The target is a bacterial GCN5-related N-acetyltransferase.

Target sequence: MNLFCHKDSNLEITGFMGIADNNLEMLFINPESRGKGIGKELLMYGIEQQKVKRVDVNEQNAQAVGFYKHMGFHIVNRSEFDGTGKPYPILHMELKC

Starting minibinder: LQEYNAKAEHSSGGIDTFTMRLEEISPDTWELDVVVRDDDGRESRMRMEVPPPNLNSPYNNVV

The two are predicted to dock like this:
């Protein structure tokens, strides 16, 4: 998994992103830095420079689902259980061509 | 306790040392603790509460 980070003008970490193959494995934004377009900036880098095409997101995380739809991802499948077998549904999303 | 150590590319072209720790604090809540150290030895830390980690189940806190 390859890691990428975003820093503010004070060199404080505002977010980071993890990518494996063409899959976005994680995208975390510092709660104090949300609403500043940092997630969009990181994901655009992942799409354009690291060839990100897929993401899996917890269905209950409506904000993240909406963010990925806004960025051009669409739902292609759904799993009833997460990777630990717990009943937290996962949406499998792919970037539209 | 899960711990990952890697080198991360900075968006402005640098390479930082990246240490990520995930530690269970309750059955449904984990603490993500990230420490990044640059070539100058400056350290930055990000800490947040996340759902239980799973490589096939993204726990994203975007926007």
């Amino acid at each position: 998994m390859n890691l990428f980070c975003h820093k503010d003008s004070n060199l404080e970490i505002t977010g980071f992103m993890g990518i494996a193959d063409n899959n976005l494995e994680m995208l975390f934004i510092n709660p104090e830095s949300r609403g500043k377009g940092i997630g969009k900036e990181l994901l655009m880098y992942g799409i354009e420079q690291q060839k990100v095409k897929r993401v899996d997101v917890n269905e209950q995380n409506a904000q993240a689902v909406g963010f990925y739809k806004h960025m051009g991802f669409h739902i292609v499948n759904r799993s009833e259980f997460d990777g630990t077998g717990k009943p937290y549904p996962i949406l499998h999303m792919e970037l539209k061509c | 306790l899960q711990e990952y150590n890697a080198k991360a590319e900075h968006s402005s072209g640098g390479i930082d040392t990246f240490t990520m720790r995930l530690e269970e604090i309750s059955p449904d809540t984990w603490e993500l603790d990230v420490v990044v150290r640059d070539d100058d030895g400056r350290e930055s830390r990000m800490r947040m509460e996340v759902p239980p980690p799973n490589l096939n189940s993204p726990y994203n806190n975007v926007v």

All structures and effects described here were computed from predicted complexes, not measured.

Round 1 made the binder loop edits Pro53→Ser and Asn60→Gly. The starting design could not be placed reliably on the target, so its contacts were unknown. Calculations indicated that the pair favored complex formation, and both were kept. The Ser53 backbone hydrogen-bonded to target Asn58, and the Gly60 backbone to that of target Leu27. Added flexibility may have let the loop settle.

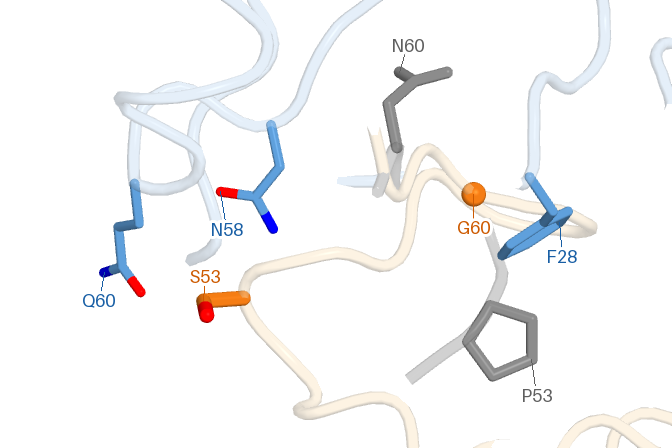
Pro53→Ser and Asn60→Gly, with old side chains in gray, new in orange, and target Phe28, Asn58 and Gln60 in blue. Throughout, dashed lines are the polar contacts of just the one model drawn; the discussion ignores those that don't recur across predictions.

Round 2 tried Val34→Leu, on a strand against target Phe16, and Leu55→Pro, where the loop backbone bonded to target Asn58. Predicted affinity declined, and both were dropped. Leu34 still met Phe16, but the backbone bond vanished and the binder shifted, perhaps because proline is rigid and lacks an amide hydrogen.

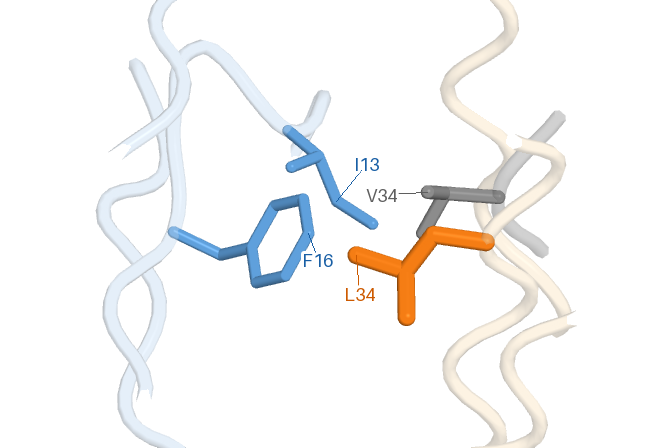
Val34→Leu with target Ile13 and Phe16.

Round 3 combined Phe18→Tyr, on a strand against target Leu3 and Phe16, with Ser53→Gly, beside target Asn58 and Gln60. The variant was predicted to be a weaker binder than the best design so far. Tyr18 left Phe16 and bonded to the backbone of target Cys5, while Gly53 lost Gln60. The new bond may not have repaid the lost packing.

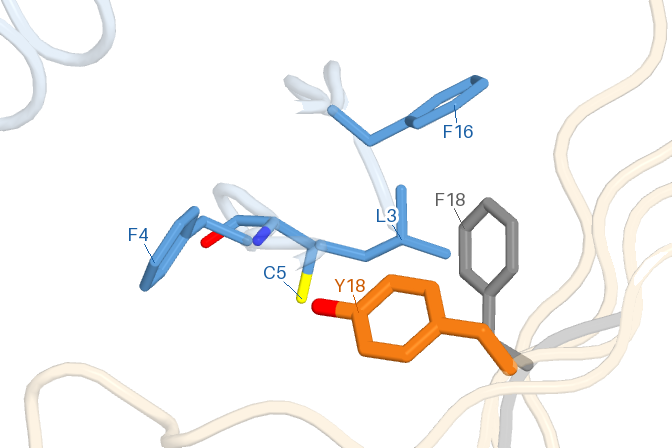
Phe18→Tyr with target Leu3, Cys5 and Phe16.

Round 4 paired Leu32→Phe, on a strand touching target Phe16 and Phe28, with Ser57→Asp, in a loop grazing target Gly83 and Thr84. The result was poorer predicted binding. No reliable placement emerged, so contacts could not explain the loss.

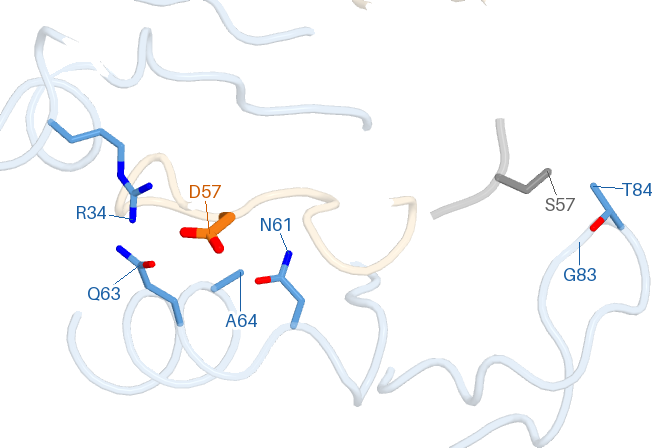
Ser57→Asp overlaid on the earlier pose, with target Gly83 and Thr84.

Round 5 tried Ser57→Asp with Asn61→Tyr, at a loop residue that bonded to target Asn61 and Tyr68. The variant was modelled as binding less strongly than the best design so far. Again it could not be placed, casting suspicion on the shared aspartate, though that edit was never tested alone.

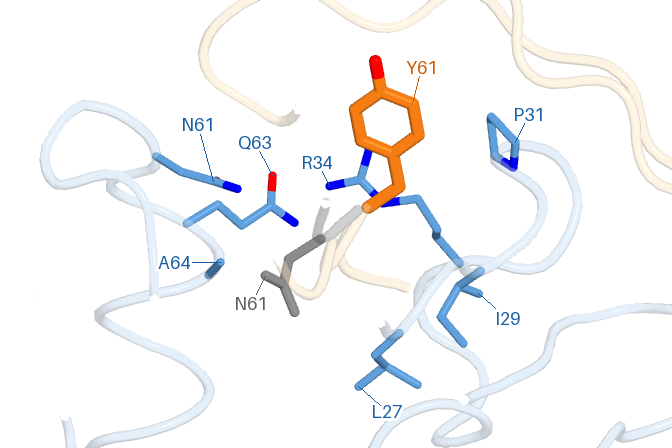
Asn61→Tyr overlaid on the earlier pose, with target Leu27, Arg34 and Asn61.

Round 6 made the loop edits Ser11→Leu, where serine had no lasting contact, and Tyr59→Phe, against target Met1, Glu25 and Met26. In the calculations they favored complex formation, and both were carried forward. Leu11 lay against target helix residues Leu42 and Tyr45 and made a backbone bond to target Cys5, while Phe59 kept both methionines. Covering a further hydrophobic patch plausibly helped, although the edits were not separated.

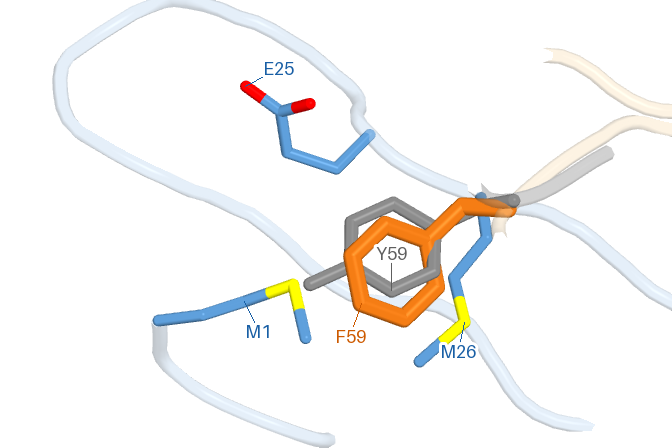
Tyr59→Phe with target Met1, Glu25 and Met26.

Round 7 tested Glu9→Phe and Val62→Met. The Glu9 backbone paired with target Leu3 and Cys5, and the Val62 backbone with target Leu27 and Ile29. Predicted affinity held steady, and neither was adopted. These bonds survived, as did packing against target Phe4 and Phe28, suggesting that backbone pairing mattered more here than side-chain identity.

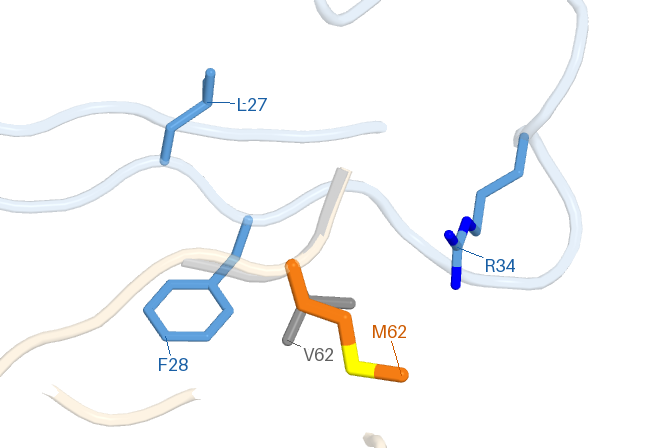
Val62→Met with target Leu27, Phe28 and Arg34.

Round 8 introduced Ser57→Gln, at a residue grazing target Thr84, and Phe59→Lys, against target Met1 and Met26. The variant was expected to bind about as well as the best design so far, which stayed in place. Gln57 remained peripheral, and Lys59 exchanged the methionines for a salt bridge with target Glu25, apparently an even trade.

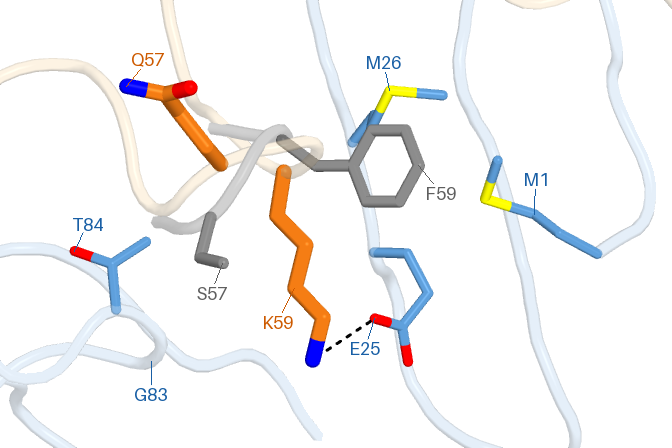
Ser57→Gln and Phe59→Lys with target Met1, Glu25, Met26 and Thr84.

Round 9 made Glu9→Thr, on the paired strand against target Phe4, and Pro52→Glu, in a loop against target Tyr88. The upshot was improved predicted binding, and both were kept. Thr9 preserved the pairing, while Glu52 formed a salt bridge with target Lys86 and a hydrogen bond to Tyr88. These polar links and threonine's preference for strands could each have contributed.

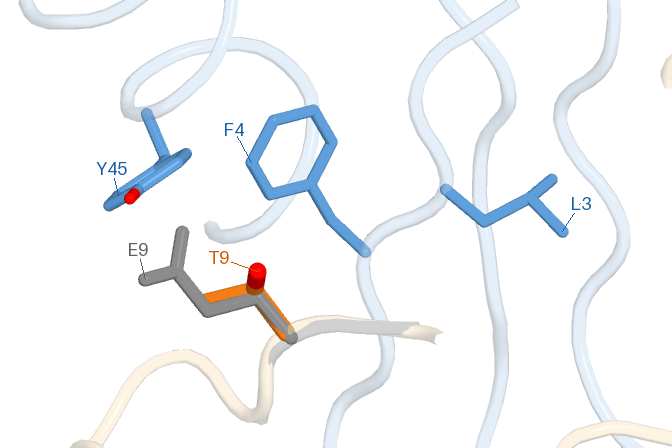
Glu9→Thr with target Leu3, Phe4 and Tyr45.

Round 10 combined Phe18→Tyr, against target Leu3 and Phe16, with Ser53→Glu, where serine now hydrogen-bonded to target Asn58 and touched target Tyr88. In the model, the variant bound far less strongly than the best design so far. Tyr18 kept both partners, but Glu53 bonded to Asn58 only through its backbone. Losing the serine's bond or putting a hydroxyl in a nonpolar patch may have been costly.

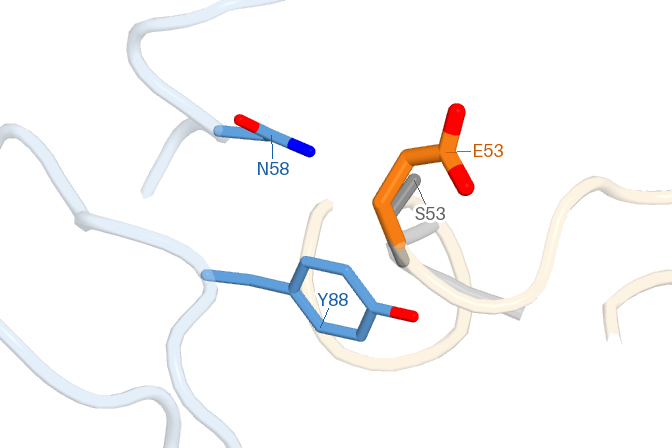
Ser53→Glu with target Asn58 and Tyr88.

Round 11 tried Ala8→Lys, on a strand against target Leu3, and Asn61→Trp, at a residue now touching target Leu27. Calculations indicated that these strongly disfavored complex formation. Lys8 only grazed Leu3, Trp61 lay against target Arg34, and binder Thr9 lost its backbone bond to Leu3. Disturbed strand pairing was a likely contributor.

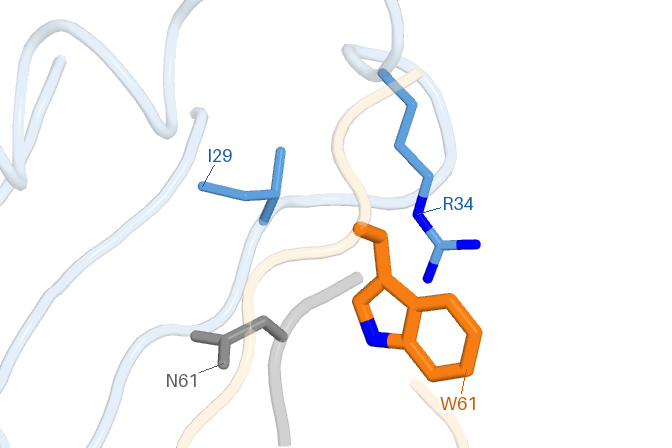
Asn61→Trp with target Ile29 and Arg34.

Round 12 made Phe18→Leu and Met20→Arg on one strand. Both old residues touched target Phe16, and Met20 also reached target Met26. Predicted affinity fell sharply. Leu18 retained its partners, whereas Arg20 scarcely reached either of its own, suggesting that a charge suited this hydrophobic surface poorly, though the smaller leucine may also have hurt.

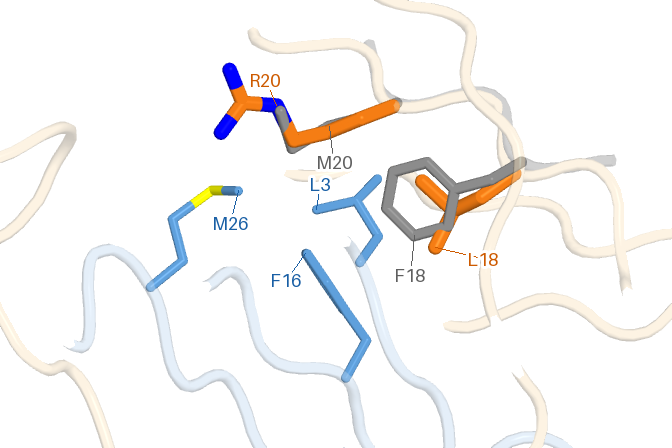
Phe18→Leu and Met20→Arg with target Leu3, Phe16 and Met26.

Round 13 paired Phe18→Met, against target Leu3 and Phe16, with Asn61→Phe, against target Leu27. The prediction was a weaker binder than the best design so far. Met18 lost Leu3. As with tryptophan, Phe61 met target Arg34 and binder Phe59 lost target Met26, hinting that a bulky ring displaced the loop.

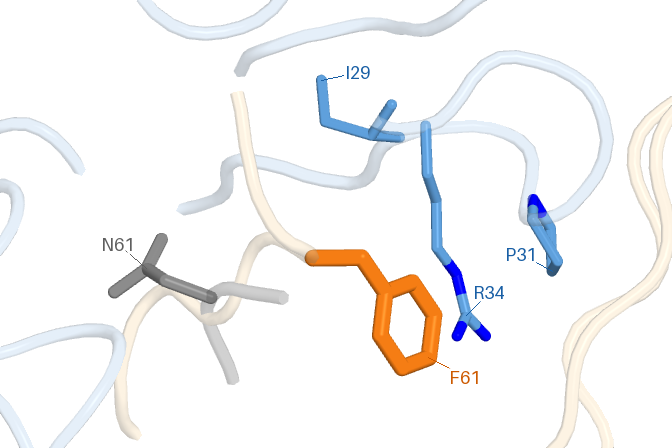
Asn61→Phe with target Ile29, Pro31 and Arg34.

Round 14 tested Leu11→Asp, against target Leu42 and Tyr45, and Ser53→Ala, at the hydrogen bond to target Asn58. The result was much poorer predicted binding. Asp11 made no lasting contact, binder Thr9 lost both backbone bonds, and Ala53 held Asn58 only through its backbone. A charge facing the hydrophobic helix patch may have loosened the adjoining strand.

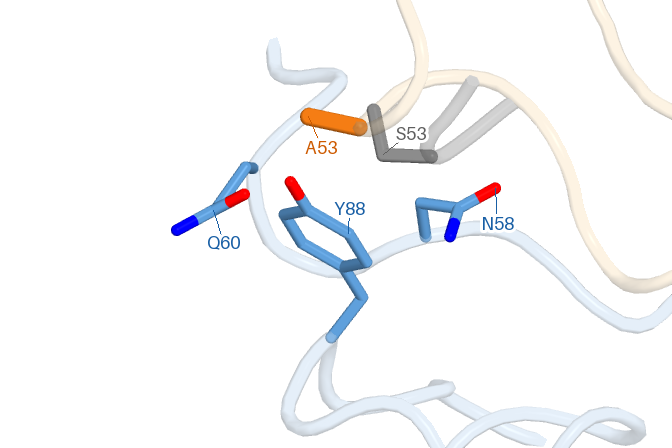
Ser53→Ala with target Asn58, Gln60 and Tyr88.

Round 15 made Ser44→Lys, at a strand residue hydrogen-bonded to target Glu12 and the Ile13 backbone, and Ser53→Leu, beside target Asn58. The variant was computed to bind far less strongly than the best design so far. Lys44 gained a salt bridge with Glu12, but both serines' hydrogen bonds disappeared. Small polar side chains seemed to fit these sites better.

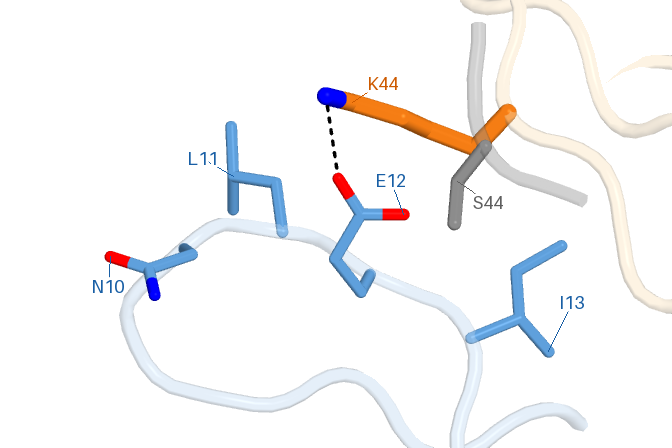
Ser44→Lys with target Asn10, Leu11, Glu12 and Ile13.

Round 16 introduced His10→Asp, on a strand against target Cys5, His6 and Lys7, and Asn61→Thr, against target Leu27. By calculation the pair favored complex formation, and both were kept. Asp10 formed a salt bridge with Lys7, while Thr61 had no persistent contact. Charge pairing was a plausible cause, although an effect of threonine on loop shape could not be excluded.

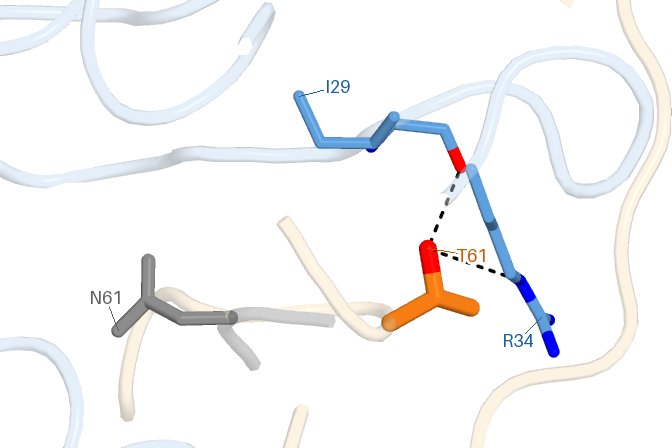
Asn61→Thr with target Ile29 and Arg34.

Round 17 tried Met20→Ile, against target Phe16 and Met26, and Val63→Ile, at the chain's end against target Phe67. Modelled affinity declined steeply. Both isoleucines made only glancing contacts, and Met26 and Phe67 were no longer among them. Given that arginine had also packed poorly, position 20 may have needed a side chain both long and nonpolar.

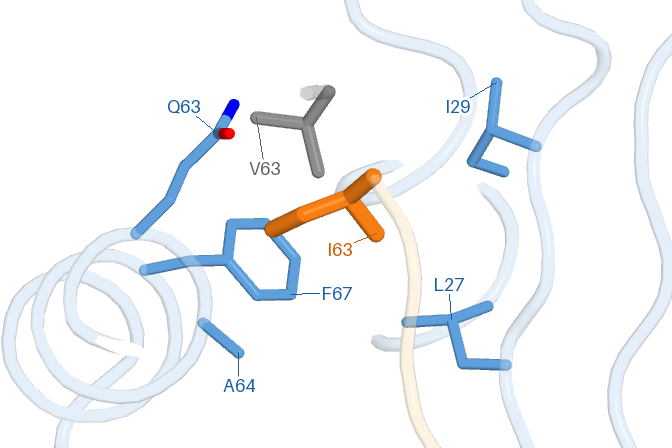
Val63→Ile with target Leu27, Ala64 and Phe67.

Round 18 combined Ala8→Met, against target Leu3, with Ile15→Asp, at a strand position without lasting contact. The variant was expected to be a weaker binder than the best design so far. Met8 additionally reached target Phe4, Cys5 and Phe16, but binder Tyr4 lost target Leu3 and binder Val36 lost target Ile13. Bulk at position 8 may have disturbed the fit, or aspartate may have destabilized its strand.

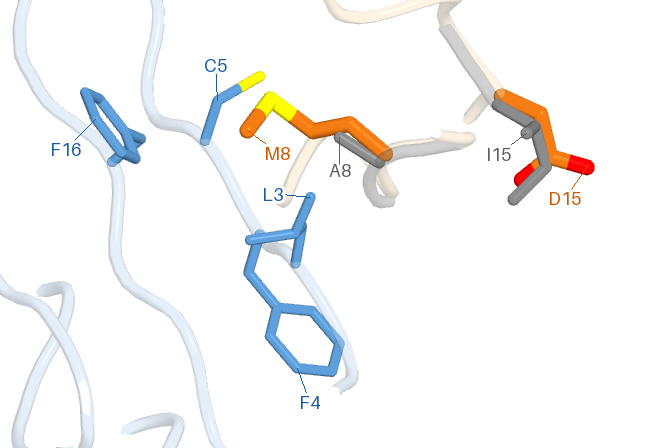
Ala8→Met and Ile15→Asp with target Leu3, Phe4, Cys5 and Phe16.

The best design overall came from round 16 and carried Glu9→Thr, His10→Asp, Ser11→Leu, Pro52→Glu, Pro53→Ser, Tyr59→Phe, Asn60→Gly and Asn61→Thr. It had a confidently modelled interface and far better predicted binding than the start.

Final sequence: LQEYNAKATDLSGGIDTFTMRLEEISPDTWELDVVVRDDDGRESRMRMEVPESNLNSPFGTVV

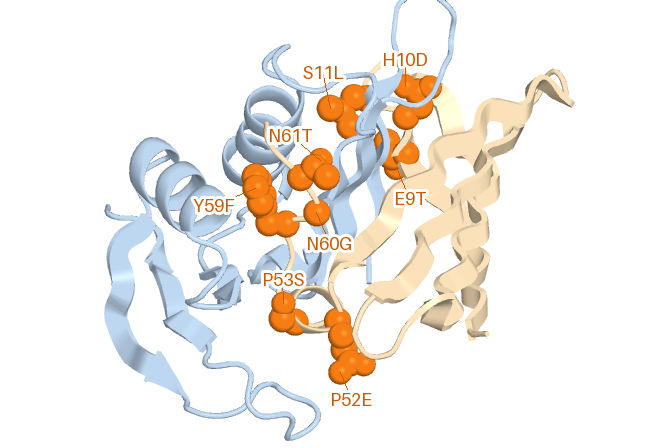
The final complex, with the target pale blue, the binder pale orange and side chains that differ from the start as orange spheres.

For this target, the predictions favored a binder whose backbone at positions 9 and 11 paired with target Leu3 and Cys5, with a small Ala8 alongside and a hydrophobic Leu11 reaching target Leu42 and Tyr45. A nonpolar binder face of Phe18, Met20, Leu32, Val34, Val36, Met46, Met48 and Val50 covered target Leu3, Ile13, Phe16, Met26 and Phe28, and binder Val63 met target Phe67.

Around that face, they favored complementary charges: binder Asp10 and Asp16 for target Lys7, binder Arg42 for target Glu12, and binder Glu52 for target Lys86. Small, hydrogen-bonding serines suited binder positions 44 and 53.

Because edits came in pairs, the cautions remain inferences. The predictions argued against charge at binder positions 11 and 20, large side chains at 8, aromatic rings at 61, proline at 55, aspartate at 57, and replacing Phe18, Met20 or Ser53.